The target is an MmcQ/YjbR family DNA-binding protein from Bradyrhizobium. Its site spans strands, helices and loops, mixing aromatic and aliphatic side chains with glycines and several basic residues. The binder is a 119-residue nanobody, and both chains are numbered sequentially.

Target sequence: MSQARFRKIALSLPDAVEGAHRGHADFRVGTRIFATLGYPDADWGMVKLTPEQQAMVVEAEPEIFRPVPGGWGKGGSTNVRLAKADPATLRSALTMARDNITARPAKKAPVKNARAKKSS

Starting design: EVQLVESGGGLVQPGRSLTLSCAASGFIYDLDGMGWYRQAPGKQRELVAAILNDGTDYADSVKGRFTISRDNAKNSIYLQMNSLRPEDTALYYCARQQFPWSEDGADVWGQGTQVTVSS

Computed backbone of the complex, before any changes:
């Protein structure tokens, strides 16, 4: 039930498709994964959030969200406790994750190494 | 379609340092996990270091000696290898890592750069 709700919401997002890696379902846009099910076990999903978004959802809903252990958790990957997550919370988290992997990341600073050559 | 090209390998004496570089063609962003793997002759490929945003992980055998970093402005990833040992001899690969829990969590690979540590 809880996995089915997560799956249904993930697949409702624009261009989202289901794949699998080592027996775990994953959800992608193109080649990039924004969410998974079954890691670390069947009670959990995972969403790829920014560290700022992670801090916000963990503070707001600490019984639902926790960072993935280790450096990936520090990098924003966030576990979702499926039994506790209501549909609105799941939709919000999955939408953020999907948008994160489709948004163009911040580009390098404007080219100033040429001495602000144009200053212009 | 990301392509990855490693450089910086070579022959060095034990105790010395090397910096490996991985230049990406195409687009790499903060939520693309990246990693360095290595494969010694006759051994399985192993994850050496991984980075996602500012979060890093290391294999126990290199912790404290190796540092992974990324420079998004240069679309590049680095591995600083200090206090090199003969056991570090391997072909080193840069990879895009989508899964934090798996040695085979990478979906894009470079061709590899050889590091040989020998007296």
């Amino acid at each position: 039930m809880s996995q089915a709700r997560f799956r249904k919401i993930a697949l409702s997002l624009p261009d989202a498709v289901e794949g699998a890696h080592r027996g775990h379902a994953d959800f992608r846009v193109g080649t990039r994964i924004f969410a998974t099910l079954g890691y670390p076990d069947a009670d959990w999903g995972m969403v790829k959030l920014t560290p700022e978004q992670q801090a916000m959802v963990v503070e707001a809903e600490p019984e639902i969200f926790r960072p993935v252990p280790g450096g990936w958790g520090k990098g924003g990957s966030t576990n979702v406790r499926l039994a506790k997550a209501d549909p609105a919370t799941l939709r919000s988290a999955l939408t953020m994750a999907r948008d994160n992997i489709t948004a163009r990341p911040a580009k390098k600073a404007p080219v100033k190494n040429a001495r602000a050559k144009k200053s212009s | 379609e990301v392509q990855l090209v490693e450089s910086g390998g070579g022959l060095v004496q034990p105790g010395r340092s090397l910096t490996l570089s991985c230049a990406a063609s195409g687009f790499i962003y903060d939520l693309d996990g990246m990693g360095w793997y290595r494969q010694a002759p006759g051994k399985q490929r192993e994850l050496v270091a991984a980075i996602l945003n500012d979060g890093t992980d290391y294999a126990d055998s290199v912790k404290g000696r190796f540092t992974i970093s990324r420079d998004n402005a240069k679309n590049s990833i680095y591995l600083q290898m200090n206090s090199l040992r003969p056991e570090d001899t391997a072909l080193y690969y840069c990879a895009r890592q989508q899964f934090p829990w798996s040695e085979d969590g990478a979906d894009v690979w470079g061709q590899g750069t050889q590091v040989t540590v020998s007296s």

All structures and outcomes described here are computed predictions, and none comes from an experiment.

## Candidate 1: L31N, Q98E, F99Y, W101Y

The model says that L31N, Q98E, F99Y and W101Y together weaken the interface. In CDR3, binder Q98 hydrogen-bonds to the backbone of target T31 and I33, whereas glutamate pairs with target K48. The new tyrosines lose packing against target D26 and I33, and in CDR1 the asparagine trades leucine's packing for hydrogen bonds. The new polar contacts apparently fail to repay these losses, though no single change can be blamed.

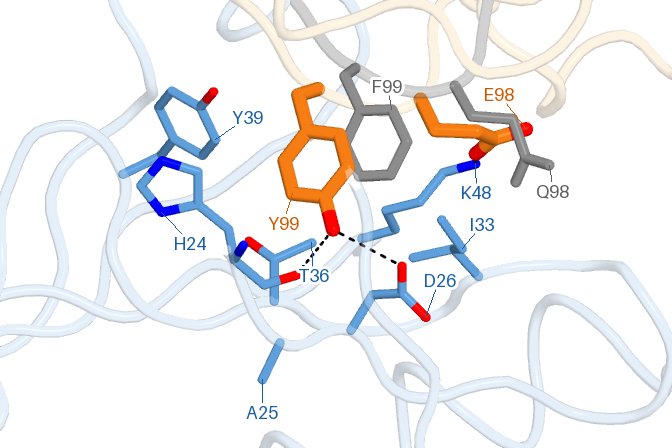
F99Y and Q98E near target D26, I33, T36 and K48, with old side chains gray, new ones orange and target residues blue. Here and below, any dashes link polar atoms that lie close in one sampled model; the text follows the consensus of the predictions, so the two can differ.

## Candidate 2: D54R, Q98E, S102G, G105S

Introducing D54R, Q98E, S102G and G105S into the starting design lowers its predicted affinity. The arginine reaches target P51, while binder positions 102 and 105 lose only marginal contacts. Glutamate at 98 again exchanges backbone hydrogen bonds for a salt bridge, now with target R28, which makes it a plausible but unproven cause.

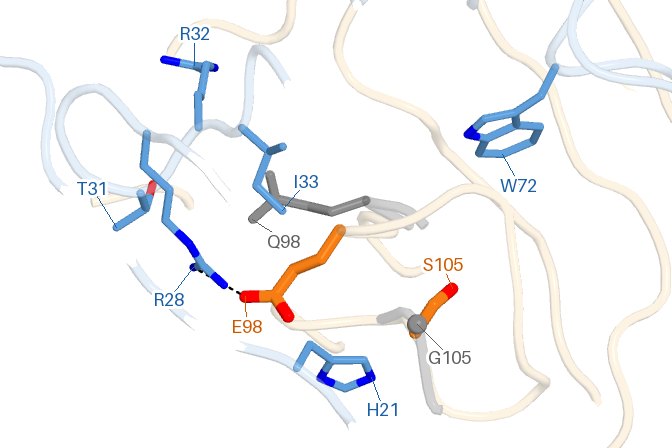
Q98E and G105S with target H21, R28, T31 and I33.

## Candidate 3: L52F

Were the binder to take on L52F, predicted binding would stay about the same. This CDR2 leucine rests against target W72 and G75, and phenylalanine extends the contact to K48, G76 and S77. However, the binder shifts, and contacts elsewhere lapse, including the hydrogen bond from its Q98 to target I33. Gains and losses seem to cancel, and the change is not kept.

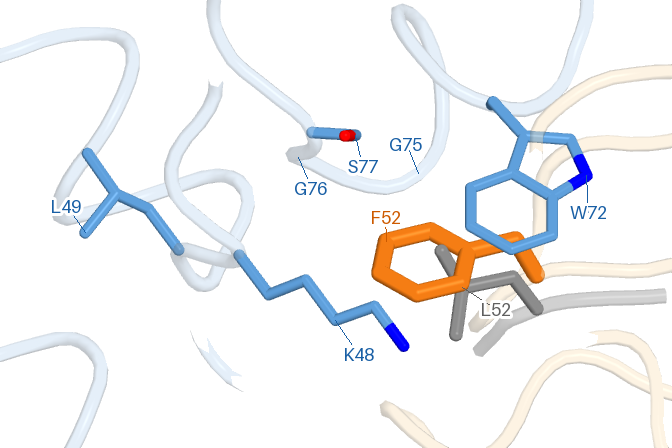
L52F with target K48, W72, G75, G76 and S77.

## Candidate 4: G33I, L52Y, R96W, D104Q

Predicted affinity after G33I, L52Y, R96W and D104Q is greatly reduced. Binder positions 33 and 52 gain bulk beside target W72, and the arginine that bonds to target T31 is replaced, as is the aspartate at target H21. Crowding is possible, but the binder can no longer be placed reliably, so its new contacts are unknown.

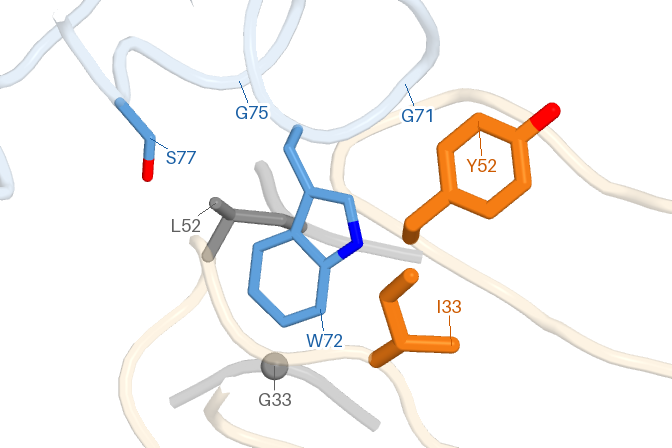
L52Y and G33I with target G71, W72, G75 and S77.

## Candidate 5: Y29R, T56F, Q98R, S102N

According to the model, Y29R, T56F, Q98R and S102N severely weaken the interface, leaving no dependable bound arrangement. Binder Y29 originally lies against target R32, I101 and P105, and binder Q98 holds the target backbone; the other changed positions are peripheral. Adding arginines beside an already basic surface may cause repulsion as well as disrupt those contacts.

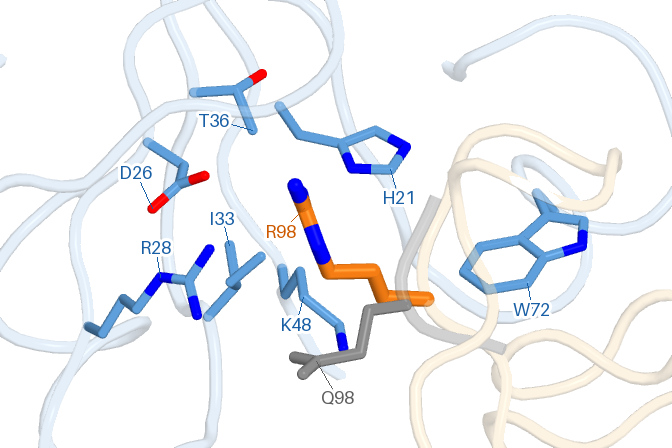
Q98R laid onto the earlier design's pose, with target D26, R28, I33 and K48.

## Candidate 6: R96G

Introducing R96G alone sharply decreases predicted affinity, and the binder's placement becomes uncertain. This CDR3 arginine hydrogen-bonds to target T31 but sits near the like charge of target R32. Any relief from repulsion appears to be outweighed, perhaps because glycine both removes the contact and loosens the base of the loop.

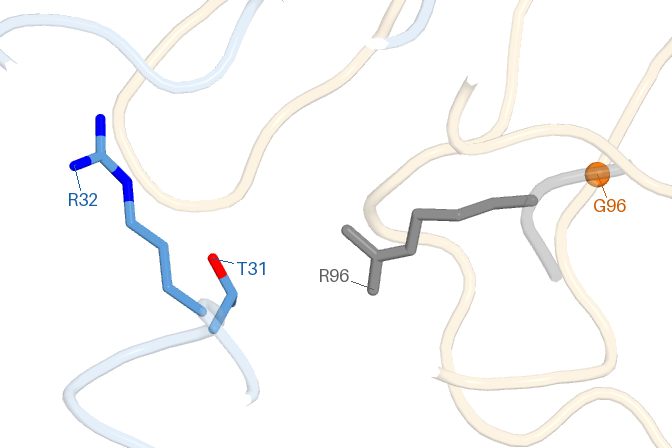
R96G with target T31 and R32.

## Candidate 7: L31M, G55Q, P100M, S102D

With L31M, G55Q, P100M and S102D, the expected result would be weaker binding. Binder M31 keeps the backbone hydrogen bond to target K48, and Q55 gains packing against target K74 and G75. In CDR3, position 100 leaves target W72 for Y39, while its neighbours F99 and W101 lose target D26 and Y39 respectively. Losing proline's rigidity may unsettle the loop, though its effect is not isolated.

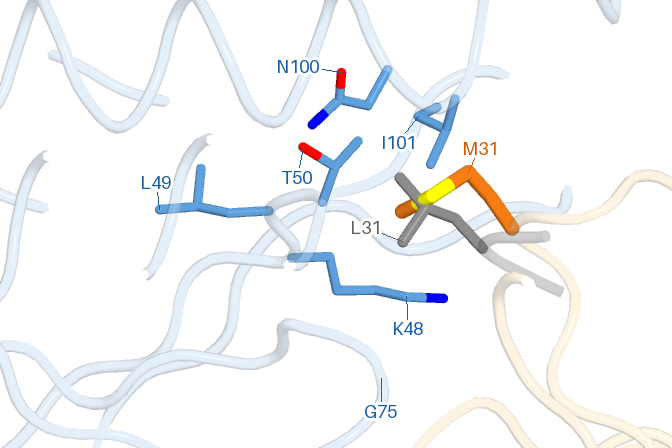
L31M with target K48, L49, T50 and N100.

## Candidate 8: G33N

Computed affinity after G33N is far lower, and no trustworthy complex emerges. This CDR1 glycine only grazes target W72. There may be no room for a side chain here, or the loop may need a backbone shape that glycine adopts most easily.

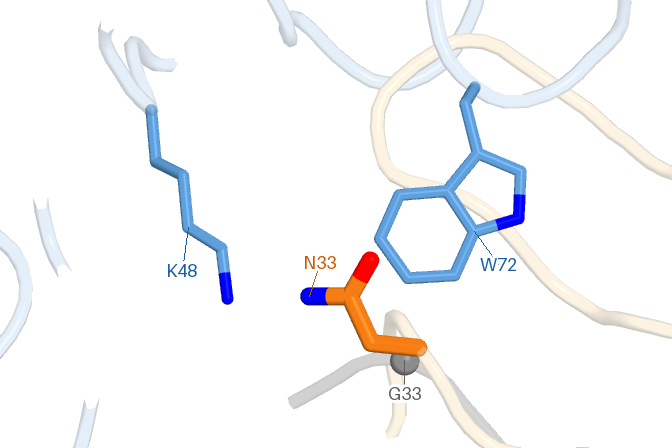
G33N laid onto the earlier design's pose, with target K48 and W72.

## Candidate 9: L52N

The model finds that L52N greatly weakens the interface, and it cannot settle on a binding geometry. Asparagine is close to leucine in size but polar, and burying its amide against target W72 and G75 would cost hydration. Since phenylalanine is tolerated, nonpolar character seems to matter more here than exact shape.

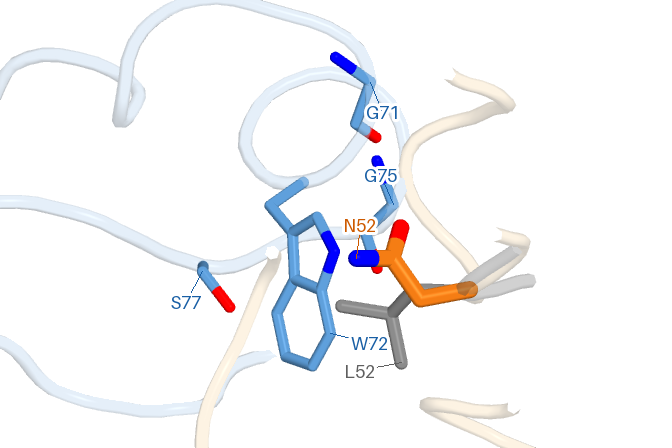
L52N laid onto the earlier design's pose, with target G71, W72, G75 and S77.

## Candidate 10: F27D, G55Y, W101F, D104Q

Introducing F27D, G55Y, W101F and D104Q decreases predicted affinity. Locally, binder D27 gains a salt bridge to target R104, Y55 meets target G71 and K74, F101 retains tryptophan's partners, and Q104 adds a backbone hydrogen bond to target R22. These contacts do not explain the decline. Disturbance of CDR2 might, since its N53 loses packing against target G75 and its D57 loses a hydrogen bond to target G71. The starting design remains the best so far.

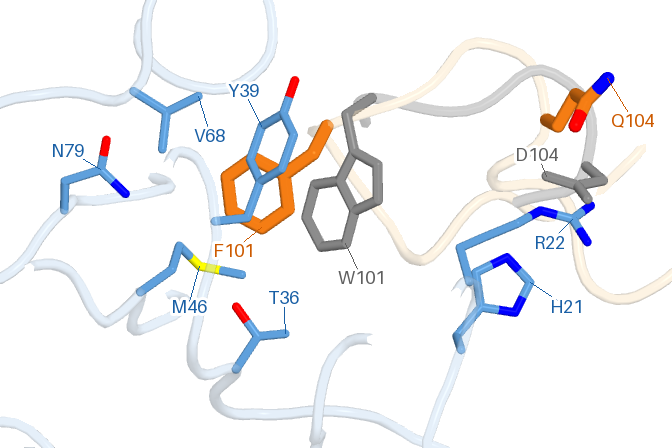
W101F and D104Q with target H21, R22, T36 and Y39.

## Candidate 11: L31V, L52I, N53Y, F99K

Were the binder to adopt L31V, L52I, N53Y and F99K, predicted binding would improve. Binder V31 gives up a backbone hydrogen bond but nestles against target K48, L49, T50 and N100. In CDR2, I52 preserves the nonpolar contact with target W72 and G75, and Y53 covers target P51 and G75 without asparagine's hydrogen bond. The lysine forms a salt bridge with target D26 while lying along target I33 and T36.

Elsewhere, binder D32 and Q98 gain polar contacts with target K48, and binder R96 loses its bond to target T31. The credit belongs to the set, and all four changes carry forward in the best design so far.

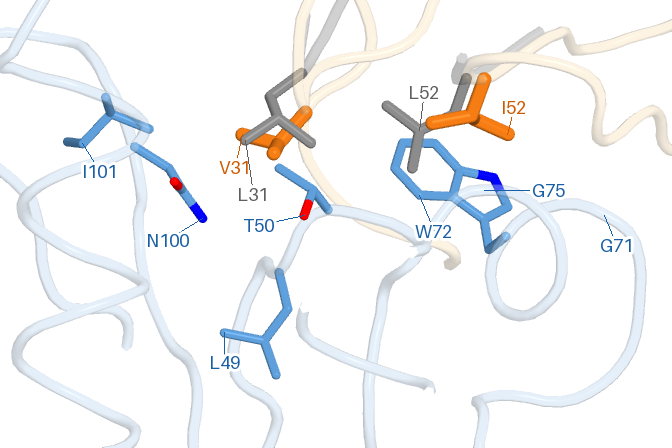
L31V and L52I with target L49, T50, W72, G75 and N100.

## Candidate 12: D30N

Predicted affinity after D30N is essentially unchanged. In the best design so far, this CDR1 aspartate forms salt bridges with target R32 and R104, whereas asparagine makes no lasting contact. Those bridges may be worth little, or other adjustments, such as binder R96 regaining target T31, may compensate. The aspartate stays.

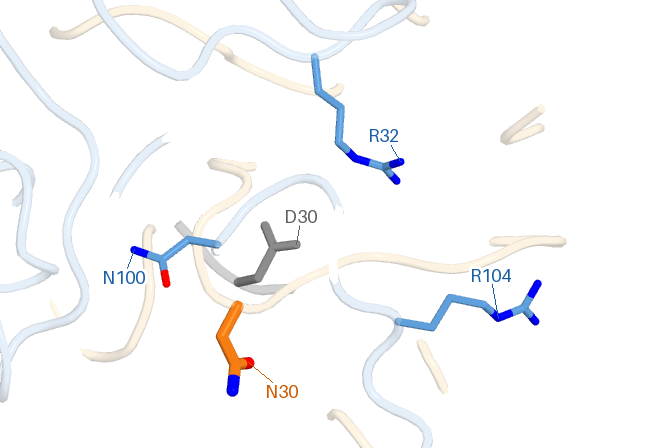
D30N with target R32, N100 and R104.

## Candidate 13: I52N

The model says I52N weakens the interface. Asparagine still touches target W72 and G75, and the only contact lost is between binder K99 and target T36. As with L52N, the likely problem is a polar amide against a surface better suited to hydrocarbon. Isoleucine is retained.

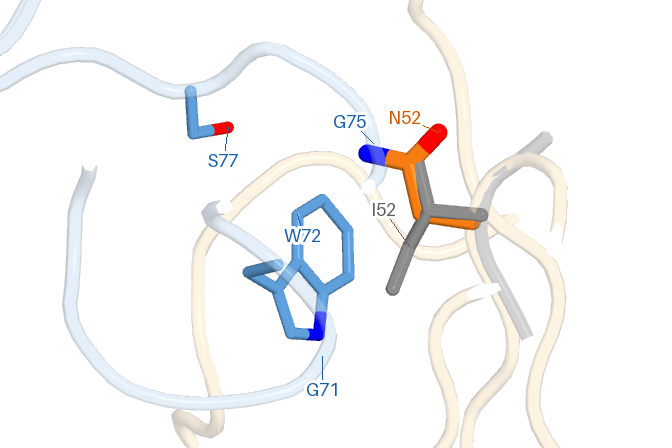
I52N with target G71, W72, G75 and S77.

## Candidate 14: K99T

Introducing K99T leaves modelled affinity about the same. Threonine keeps contact with target I33 but loses T36 and the salt bridge to D26. Meanwhile binder Y29, W101 and D104 gain packing against target I101, H24 and R22 respectively. The salt bridge therefore looks dispensable, although lysine remains in the design.

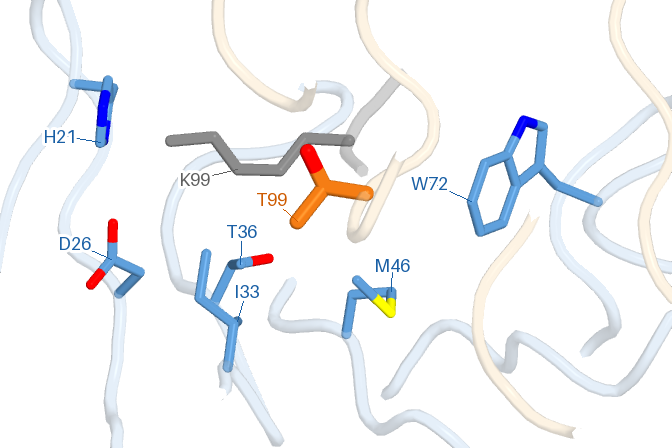
K99T with target H21, D26, I33 and T36.

## Candidate 15: D32Q

Should the binder take on D32Q, the predicted result would be stronger binding. This CDR1 position gives up salt bridges with target R32 and K48 and simply rests against R32. Binder Y29 gains target I101 and T102, while binder R96 recovers its hydrogen bond to target T31 and no longer sits close to the charge of target R32. The benefit may come from letting these neighbours settle more favorably. D32Q joins the best design so far.

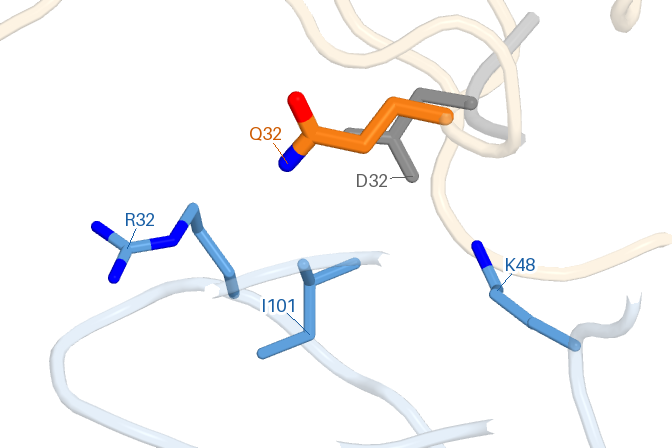
D32Q with target R32, K48 and I101.

## Candidate 16: Q98N

Expected affinity after Q98N is sharply reduced. Asparagine keeps the amide but is one methylene shorter. It still touches target I33, yet the hydrogen bonds to target T31, I33 and K48 disappear, and binder Q32 and K99 lose packing too. Glutamine's reach appears to anchor this part of CDR3, and the change is discarded.

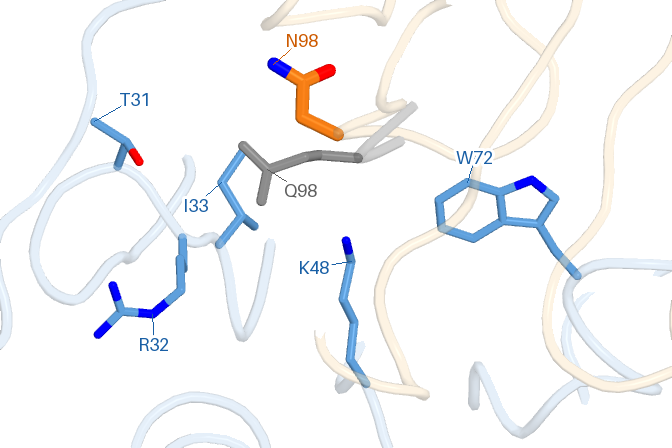
Q98N with target T31, R32, I33 and K48.

## What the target asks of a binder

The best design overall is candidate 15, which carries L31V, D32Q, L52I, N53Y and F99K. Its interface is modelled with confidence, and it is predicted to bind better than the starting design.

Final design: EVQLVESGGGLVQPGRSLTLSCAASGFIYDVQGMGWYRQAPGKQRELVAAIIYDGTDYADSVKGRFTISRDNAKNSIYLQMNSLRPEDTALYYCARQQKPWSEDGADVWGQGTQVTVSS

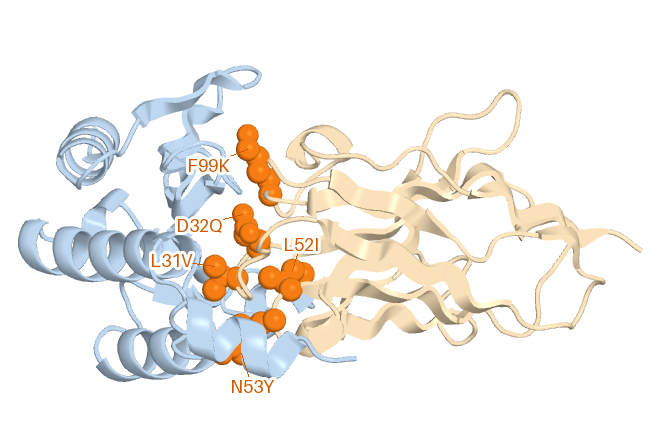
The whole final complex, with the target pale blue, the binder pale orange and the side chains that differ from the start as orange spheres.

The predictions favor glutamine at binder position 98, long enough to reach the backbone of target T31 and I33, together with arginine at 96 and glycine at 33. They also favor a nonpolar side chain at 52, where leucine, isoleucine or phenylalanine can cover target W72 and G75. At binder position 32, neutral glutamine is preferred to aspartate despite the basic surroundings.

Binder Y29, V31, Y53, P100 and W101 supply the surrounding packing, though their individual contributions are untested. Positions 30 and 99 are more forgiving, and each can give up its charge at little predicted cost.

The changes to avoid are shortening position 98, stripping the side chain from 96, adding one at 33 and placing a polar amide at 52. On this surface, the predictions favor well-placed backbone hydrogen bonds and nonpolar packing more consistently than additional salt bridges.